# Side-chain chemistry at an antibody interface with glutaredoxin

This site on glutaredoxin poses a problem of mixed chemistry. Hydrophobic side chains lie among acidic and basic groups and exposed backbone, so a binder must cover nonpolar surface while compensating the polar groups it removes from water.

The target sequence is: MLLLGRPGCHLCDEARSVVERVAADLGVGWEERSVDDDPELRRRYGDQVPVTFVDGRQHDFWRVDETRLRRALG

The starting antibody Fv is: VH: EVQLVQSGAEVKKPGSSVKVSCKASGYTFDEYLMHWVRQAPGQGLEWIGEIFPLFNSIKYNQKFKDRATLTVDKSTSTAYMELSSLRSEDTAVYYCARTGPGGDGNGFAVWGQGTLVTVSS VL: DIQMTQSPSSVSASVGDRVTITCKASQSVGIRLAWYQQKPGKSPKLLIYKGGNLASGVPSRFSDSGSGTDFTLTISSLQPEDFATYFCQQSRRRPLTFGGGTKVEIK

Folding the sequences together gives this model.
Amino acid sequence: MLLLGRPGCHLCDEARSVVERVAADLGVGWEERSVDDDPELRRRYGDQVPVTFVDGRQHDFWRVDETRLRRALG
Amino acid sequence: EVQLVQSGAEVKKPGSSVKVSCKASGYTFDEYLMHWVRQAPGQGLEWIGEIFPLFNSIKYNQKFKDRATLTVDKSTSTAYMELSSLRSEDTAVYYCARTGPGGDGNGFAVWGQGTLVTVSS
Amino acid sequence: DIQMTQSPSSVSASVGDRVTITCKASQSVGIRLAWYQQKPGKSPKLLIYKGGNLASGVPSRFSDSGSGTDFTLTISSLQPEDFATYFCQQSRRRPLTFGGGTKVEIK
């Protein structure tokens, strides 16, 4: 599972909290990247951050629903 | 049509390296995980690792972590698996595989044709 | 690592027979289990994924059941093209792991 965000992003902080909790509960690995790491990422996803990816597929953007995330990971 | 086309069979000596290519077509290459799996003659399937081309995010089976290297070239939509310090027990068919188009965690719906790597002295 | 144990390792069957293959995980995988068919010299073919979803083009005689640790693939009426080796695979945790395979042979 991967969270794509940006430093100083309030919605990204909220999404991270949900991802951390769900991933810990389910024993699933996750990582975080910044759209600022790559100009192409910023162009494609900059207006959608935070973006969540499950098994390499885009799952949610802006907000992460805990129930939908648990279902996607479960 | 989604296709994964792999490089041809290779014969290698022990201690050398092999690099297998997997050219993808028919989909947006960097939006899907690419997996690598091998099958020794008459044996089951063994997962080597995965790469997410969009982020260059890589996970290895710990068994291969010290010898396997997964890379991609986004400009050619090609994934690569390199295995170093080859031994005879590395003789296998090596596959690249991609997940299905729908939903998360959809198994490996698209497979390359396989690349036979033979390691012999 | 999650170990996947398949049984039987082989089965001899006739066209029209009902064939059942089991897969047991060493710890829960939820519904994150896939089934593959492989014929000699060919790449594996996805049959079923994520708890009962038939892959595109797979006949309805293939079905699965189970969740957690115990899973079953059923071929309701075996056809000539179904003689192959079948593998289960979990996707709940890395490393992704496969069962050892079940060879379905002509009796």

The structures described here are predicted, and the binding verdicts are computed from them rather than measured. Binder residues are marked HC (heavy chain) or LC (light chain) and numbered sequentially along each chain; unmarked residues belong to the target. Each candidate is made from, and compared with, the best design so far, called the parent.

## 1. HC E31L and HC N56D

In the starting design, HC Glu31 forms a salt bridge with Arg44 and a backbone hydrogen bond to Arg57, while HC Asn56 grazes Arg33. Compared with this parent, the candidate carrying both edits shows a loss of predicted affinity. No reliable pose emerges, but leucine cannot keep the salt bridge, which may contribute.

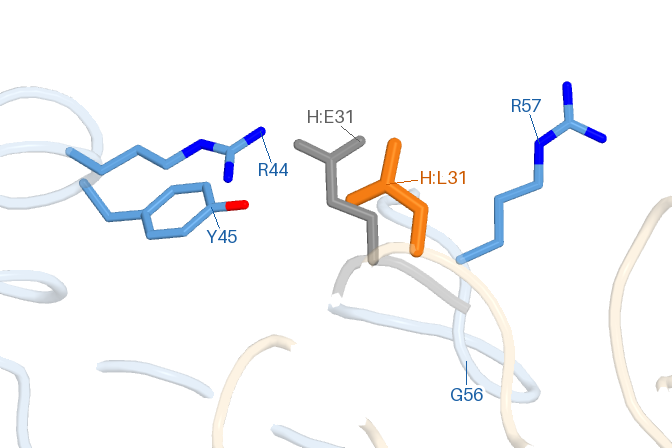
HC E31L is shown with the old side chain gray, the new one orange, and target Arg44, Tyr45, Gly56 and Arg57 blue. Only one of the repeated predictions is pictured each time, with dashes for its possible hydrogen bonds; the text goes by what most predictions agree on, which may be fewer bonds.

## 2. HC Y32F and HC L33E

HC Tyr32 rests against Arg57, and HC Leu33 covers Asp55 and Gly56. Edited at both positions, the binder is predicted to bind far less strongly. Its placement is uncertain, although repulsion between the new glutamate and Asp55 is a plausible cause.

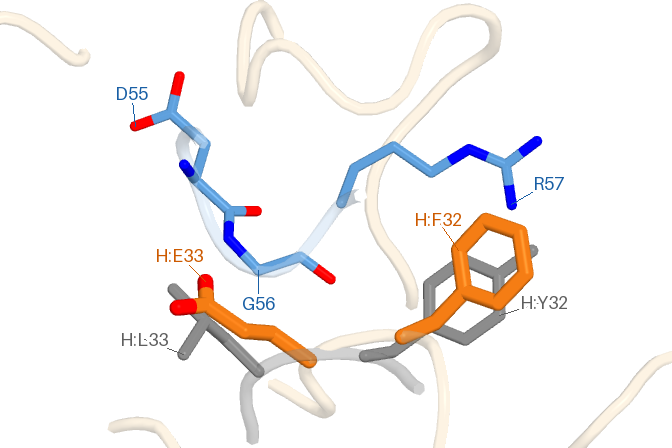
HC Y32F and L33E appear with target Asp55, Gly56 and Arg57.

## 3. HC Y32E and HC L33E

The same neighbours of Arg57, Asp55 and Gly56 now both become glutamate. Set against the parent, this candidate is far inferior in predicted binding and has no dependable pose. Offering Arg57 an acid apparently cannot offset placing another near Asp55.

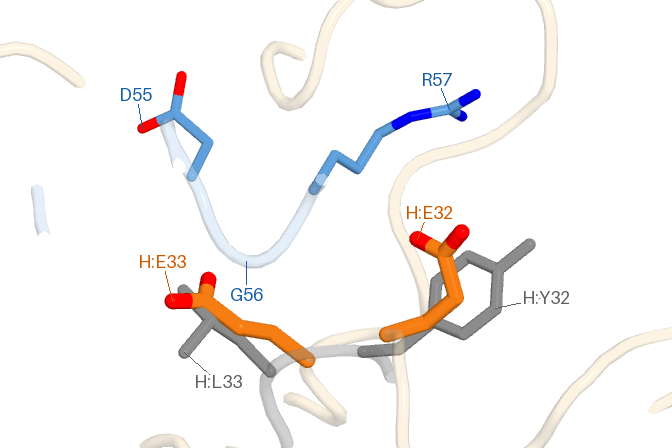
HC Y32E and L33E appear with target Asp55, Gly56 and Arg57.

## 4. HC D30T and HC L33I

HC Asp30 pairs with Arg44, and HC Leu33 lies over Asp55 and Gly56. If threonine and isoleucine replace them, the computed verdict is severe impairment. With the geometry unresolved, the loss of charge cannot be separated from the change in branching.

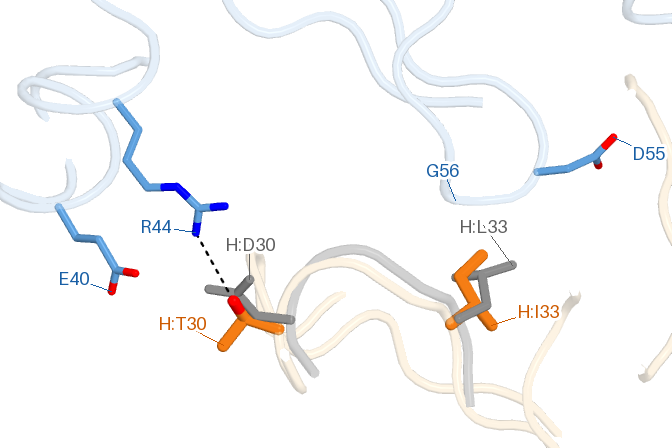
HC D30T and L33I are drawn with target Glu40, Arg44, Asp55 and Gly56.

## 5. HC F52T and HC D104M

HC Phe52 sits against Phe53 and Gly56, and HC Asp104 against Ala72. In the prediction, this candidate looks like a large step backward. It cannot be placed with confidence, but threonine probably leaves bare some surface that the aromatic ring covers.

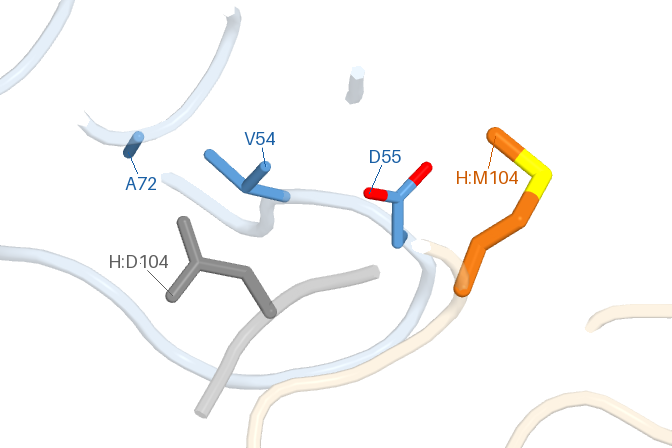
HC D104M is laid onto the parent's pose beside target Val54, Asp55 and Ala72.

## 6. HC G102S and HC D104G

HC Gly102 has no persistent target contact, while HC Asp104 leans on Ala72. Upon these edits, the complex is predicted to form more readily, and the candidate becomes the parent.

HC Ser102 finds no steady partner, HC Gly104 brushes Asp55, and elsewhere HC Lys59 gains a salt bridge with target Glu31. Removing an acid near Asp55 may relieve repulsion, although neither edit is tested alone.

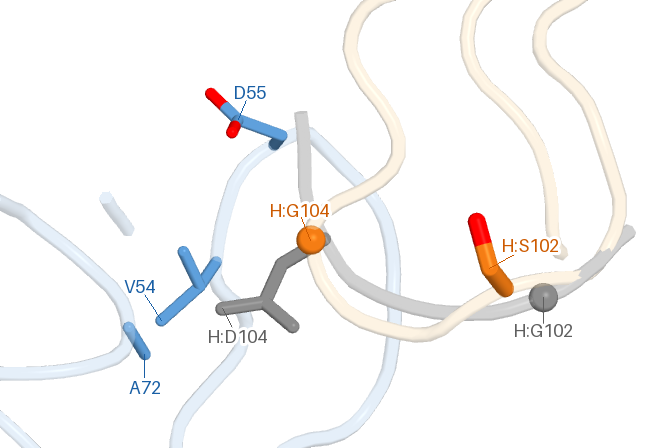
HC G102S and D104G appear with target Val54, Asp55 and Ala72.

## 7. HC F55H and HC G105L

HC Phe55 nestles among Leu2, Leu4, Arg33, Leu41 and Phe53, with a backbone hydrogen bond to Arg33; HC Gly105 just reaches Asp55. Relative to the parent, the candidate shows a large loss of predicted affinity. No clear pose results. Histidine may be too polar for this patch, or leucine may crowd the loop near Asp55.

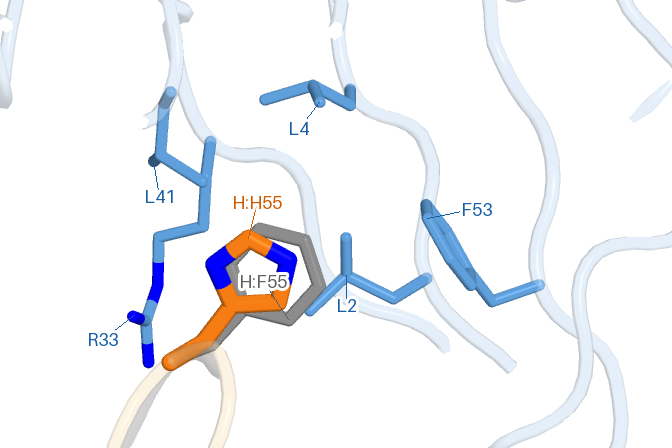
HC F55H is laid onto the parent's pose among target Leu2, Leu4, Arg33, Leu41 and Phe53.

## 8. HC G100T and LC I31T

Neither HC Gly100 nor LC Ile31 contacts the target steadily. With threonine at both positions, the binder is expected to bind more strongly, and both edits are carried forward.

HC Thr100 only skims Arg57, as LC Thr31 does Gly74, but LC Lys50 gains a hydrogen bond to the Arg71 backbone. The benefit may therefore be indirect, arising from how the loops settle.

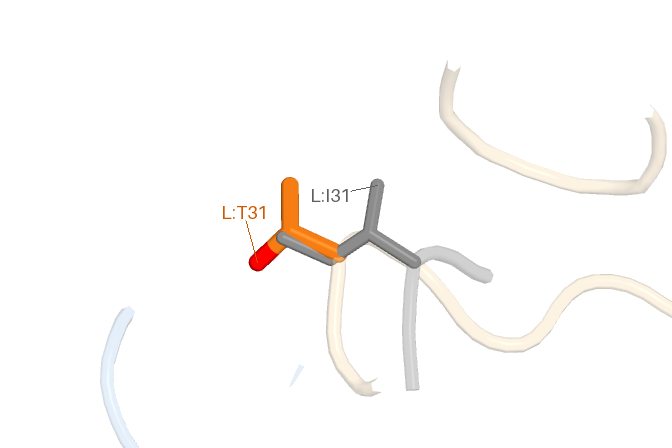
LC I31T is shown with no target residue near enough to draw.

## 9. HC S57N and LC R32D

HC Ser57 hydrogen-bonds to target Glu31. LC Arg32 forms a salt bridge with Asp55, bonds to the Ala72 backbone and lies against Gly74. Set beside the parent, the candidate proves far inferior in modelled binding. Its pose is undetermined, but charge reversal beside Asp55 is a likely liability.

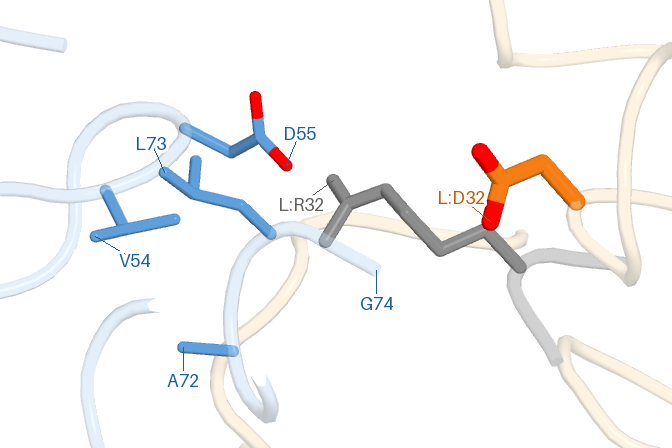
LC R32D appears with target Val54, Asp55, Ala72, Leu73 and Gly74.

## 10. HC E31W and LC R32L

HC Glu31 and LC Arg32 form salt bridges with Arg44 and Asp55, respectively. If these hydrophobic replacements are introduced, the predicted verdict is severe impairment. No trustworthy arrangement is found; nonpolar bulk presumably cannot stand in for the paired charges.

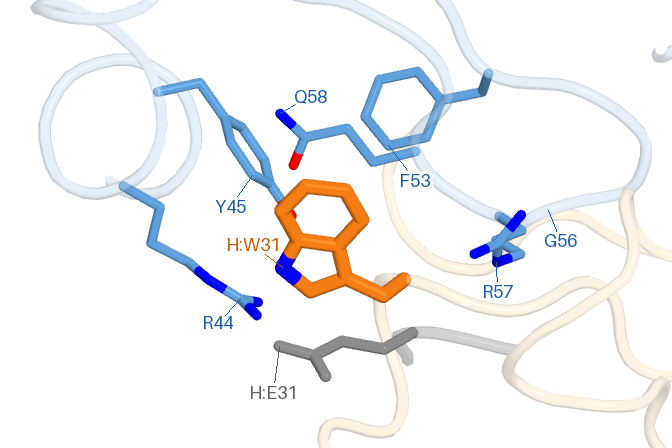
HC E31W is drawn with target residues including Arg44, Tyr45, Phe53 and Arg57.

## 11. HC T100D and HC G104R

HC Thr100 lightly touches Arg57, and HC Gly104 grazes Val54 and Asp55. As modelled, this candidate looks like a step backward.

HC Asp100 has no steady partner, and HC Arg104 lies against the like-charged Arg57. Backbone-mediated hydrogen bonds from HC Pro101 to Arg57 and from LC Lys50 to Arg71 and Ala72 disappear, suggesting that the loops are displaced.

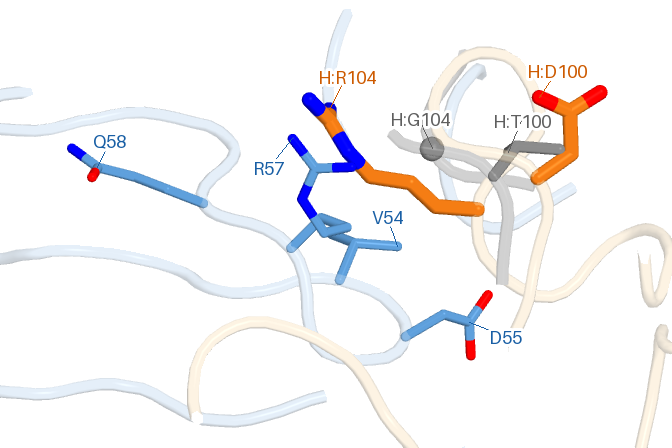
HC T100D and G104R appear with target Val54, Asp55, Arg57 and Gln58.

## 12. HC E31V and HC Y32D

HC Glu31 engages Arg44 and Arg57, and HC Tyr32 flanks Arg57. Upon these edits, the complex is predicted to form much less readily.

HC Asp32 makes a salt bridge with Arg57, which also gains hydrogen bonds from HC Thr99 and HC Thr100. However, HC Val31 makes only glancing contacts, LC Arg32 leaves Gly74, and LC Lys50 loses its bonds to the target backbone. These losses, with that of the bridge to Arg44, seem to outweigh the gains.

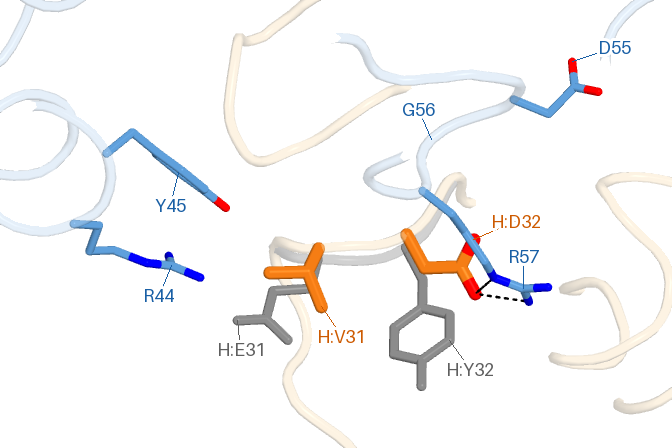
HC E31V and Y32D appear with target Arg44, Tyr45, Asp55, Gly56 and Arg57.

## 13. LC T31H and LC R92W

LC Thr31 brushes Gly74, while LC Arg92 hydrogen-bonds to the Leu26 backbone and contacts Leu26 and Gly74. Compared with the parent, the candidate shows a loss of computed affinity. LC His31 remains peripheral, and LC Trp92 keeps only the Gly74 contact, so losing the hold on Leu26 is the likelier cause.

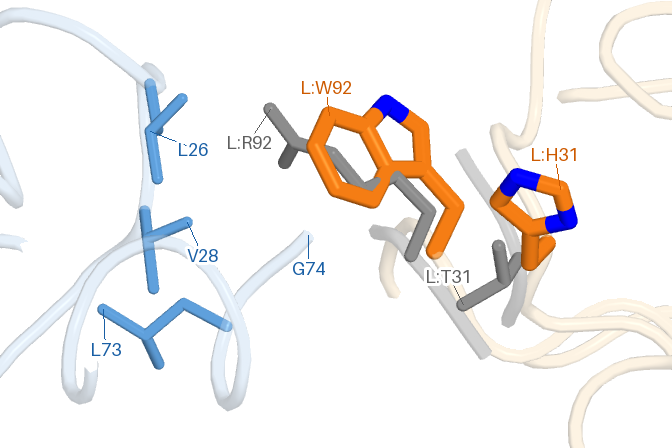
LC T31H and R92W are drawn with target Leu26, Val28, Leu73 and Gly74.

## 14. HC F55V and LC R94Y

HC Phe55 contacts Leu2, Leu4, Arg33, Leu41 and Phe53, and LC Arg94 forms a salt bridge with Asp55. Edited at both sites, the binder is predicted to bind more strongly and becomes the parent.

HC Val55 touches only Leu2 and Arg33, LC Tyr94 has no stable contact, and HC Phe52 now reaches Leu2. Since contacts are mostly lost, they do not readily explain the gain, though a smaller nonpolar residue may let its neighbours fit better.

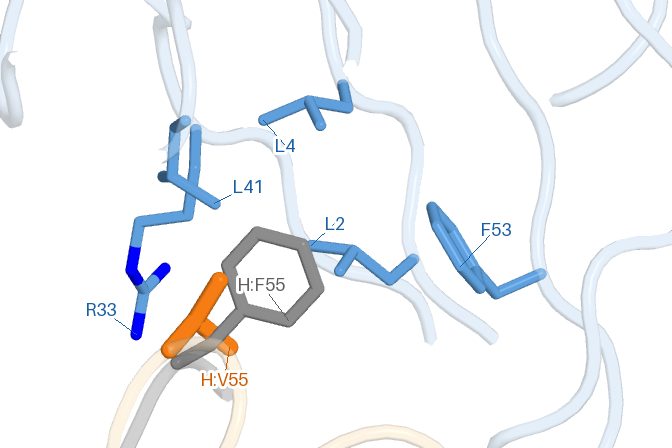
HC F55V appears among target Leu2, Leu4, Arg33, Leu41 and Phe53.

## 15. HC L33I and HC T100N

HC Leu33 covers Asp55 and Gly56, and HC Thr100 skims Arg57. Set against the parent, this candidate is inferior in predicted binding.

Both replacements keep those contacts, yet backbone-mediated hydrogen bonds vanish between HC Pro101 and Arg57, HC Gly105 and Asp55, and LC Arg32 and Leu73. Small changes of shape may thus disturb neighbouring residues.

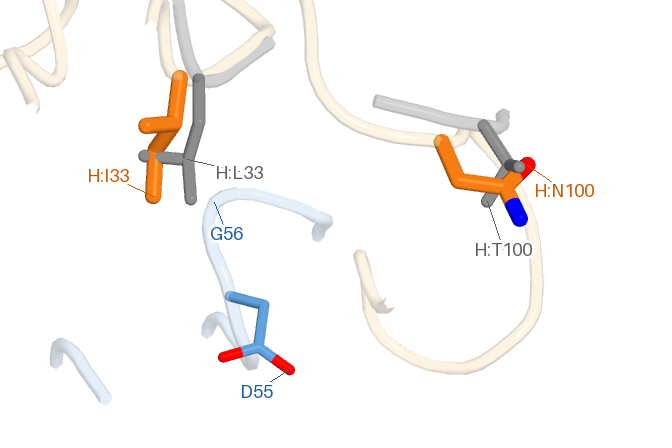
HC L33I and T100N appear with target Asp55 and Gly56.

## 16. HC L54H and HC N106G

HC Leu54 fits against Leu41, Tyr45 and Phe53, whereas HC Asn106 lacks a steady target contact. If both edits are introduced, the computed verdict is severe impairment. The binding mode is unclear: histidine may suit the hydrophobic cluster poorly, or glycine may loosen its loop.

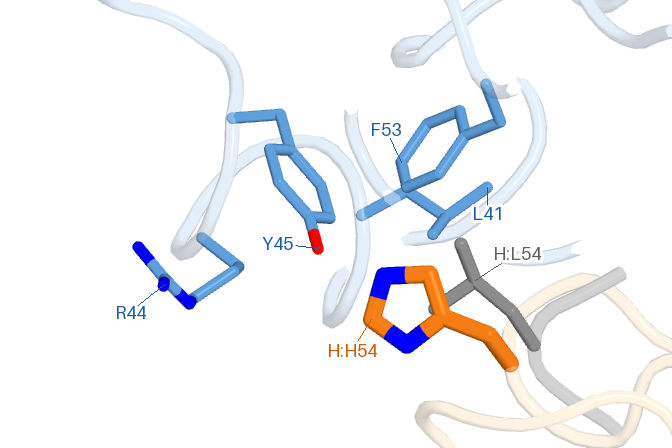
HC L54H is drawn with target Leu41, Arg44, Tyr45 and Phe53.

## 17. HC Y32D and HC P101R

HC Tyr32 now both rests on and hydrogen-bonds to Arg57, which also bonds to the HC Pro101 backbone. Upon these edits, the complex is expected to form much less readily.

Arg57 pairs with HC Asp32, contacts HC Arg101 and bonds to HC Thr99. However, backbone-mediated bonds from HC Glu31 to Arg57, HC Gly105 to Asp55 and LC Lys50 to Arg71 are lost. As in candidate 12, the new salt bridge apparently cannot repay the wider disruption.

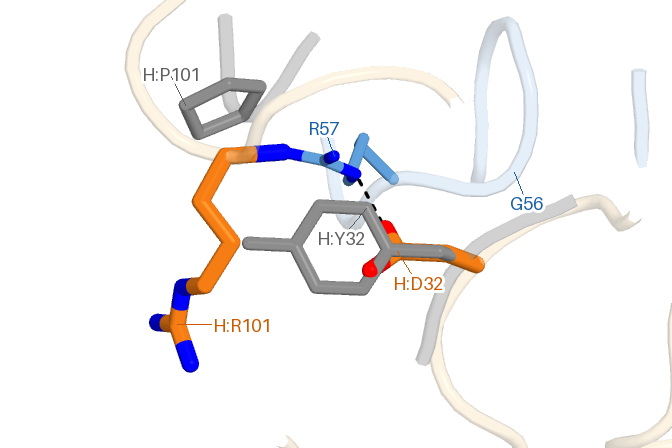
HC Y32D and P101R appear with target Gly56 and Arg57.

## 18. HC L33N and LC R92Y

HC Leu33 lies over Asp55 and Gly56, and LC Arg92 holds Leu26 through packing and a bond to its backbone. In the prediction, this candidate looks like a step backward. HC Asn33 hydrogen-bonds to the Asp55 backbone and LC Tyr92 rests on Gly74, probably a poor exchange for the original contacts.

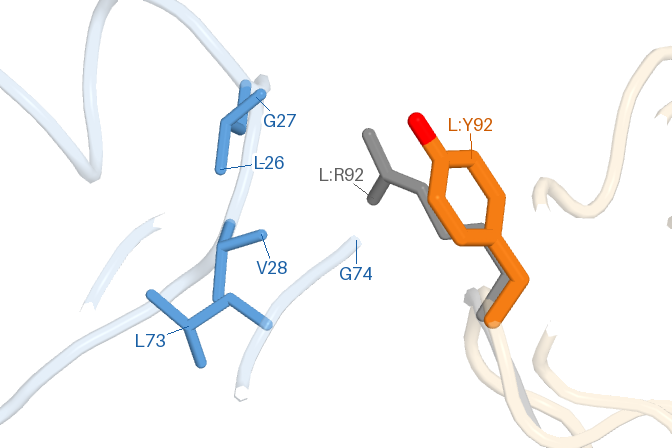
LC R92Y appears with target Leu26, Gly27, Val28, Leu73 and Gly74.

## What the predictions favor

The best design overall is candidate 14: VH: EVQLVQSGAEVKKPGSSVKVSCKASGYTFDEYLMHWVRQAPGQGLEWIGEIFPLVNSIKYNQKFKDRATLTVDKSTSTAYMELSSLRSEDTAVYYCARTTPSGGGNGFAVWGQGTLVTVSS VL: DIQMTQSPSSVSASVGDRVTITCKASQSVGTRLAWYQQKPGKSPKLLIYKGGNLASGVPSRFSDSGSGTDFTLTISSLQPEDFATYFCQQSRRYPLTFGGGTKVEIK

It carries HC F55V, G100T, G102S and D104G with LC I31T and R94Y. Its predicted binding is far better than that of the starting design, and its interface is modelled with moderate confidence.

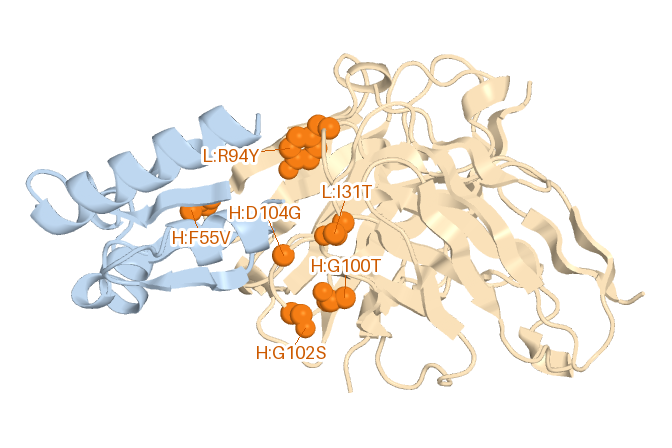
The final complex shows the target in pale blue, the binder in pale orange and the side chains changed from the start as orange spheres.

Because the edits come in pairs, preferences at single positions remain inferences. The predictions favor nonpolar residues at HC positions 52, 54 and 55 against Leu2, Leu41, Tyr45 and Phe53, with valine sufficient at 55, and leucine at HC position 33 over Asp55 and Gly56.

Around this patch, they favor complementary polar groups: HC Asp30 and HC Glu31 for Arg44, HC Tyr32 and the HC Pro101 backbone for Arg57, and HC Ser57 and HC Lys59 for target Glu31. Asp55 takes a salt bridge from LC Arg32 and backbone hydrogen bonds from HC Gly104 and HC Gly105. The long basic side chains of LC Arg32, LC Lys50, LC Arg92 and LC Arg93 reach exposed target backbone.

The predictions disfavor acids facing Asp55, histidine in the hydrophobic patch, bulky residues at HC positions 104 and 105, and aromatics at LC position 92. They also argue against giving up the acids that face Arg44, or gaining a salt bridge to Arg57 at the expense of the surrounding hydrogen bonds.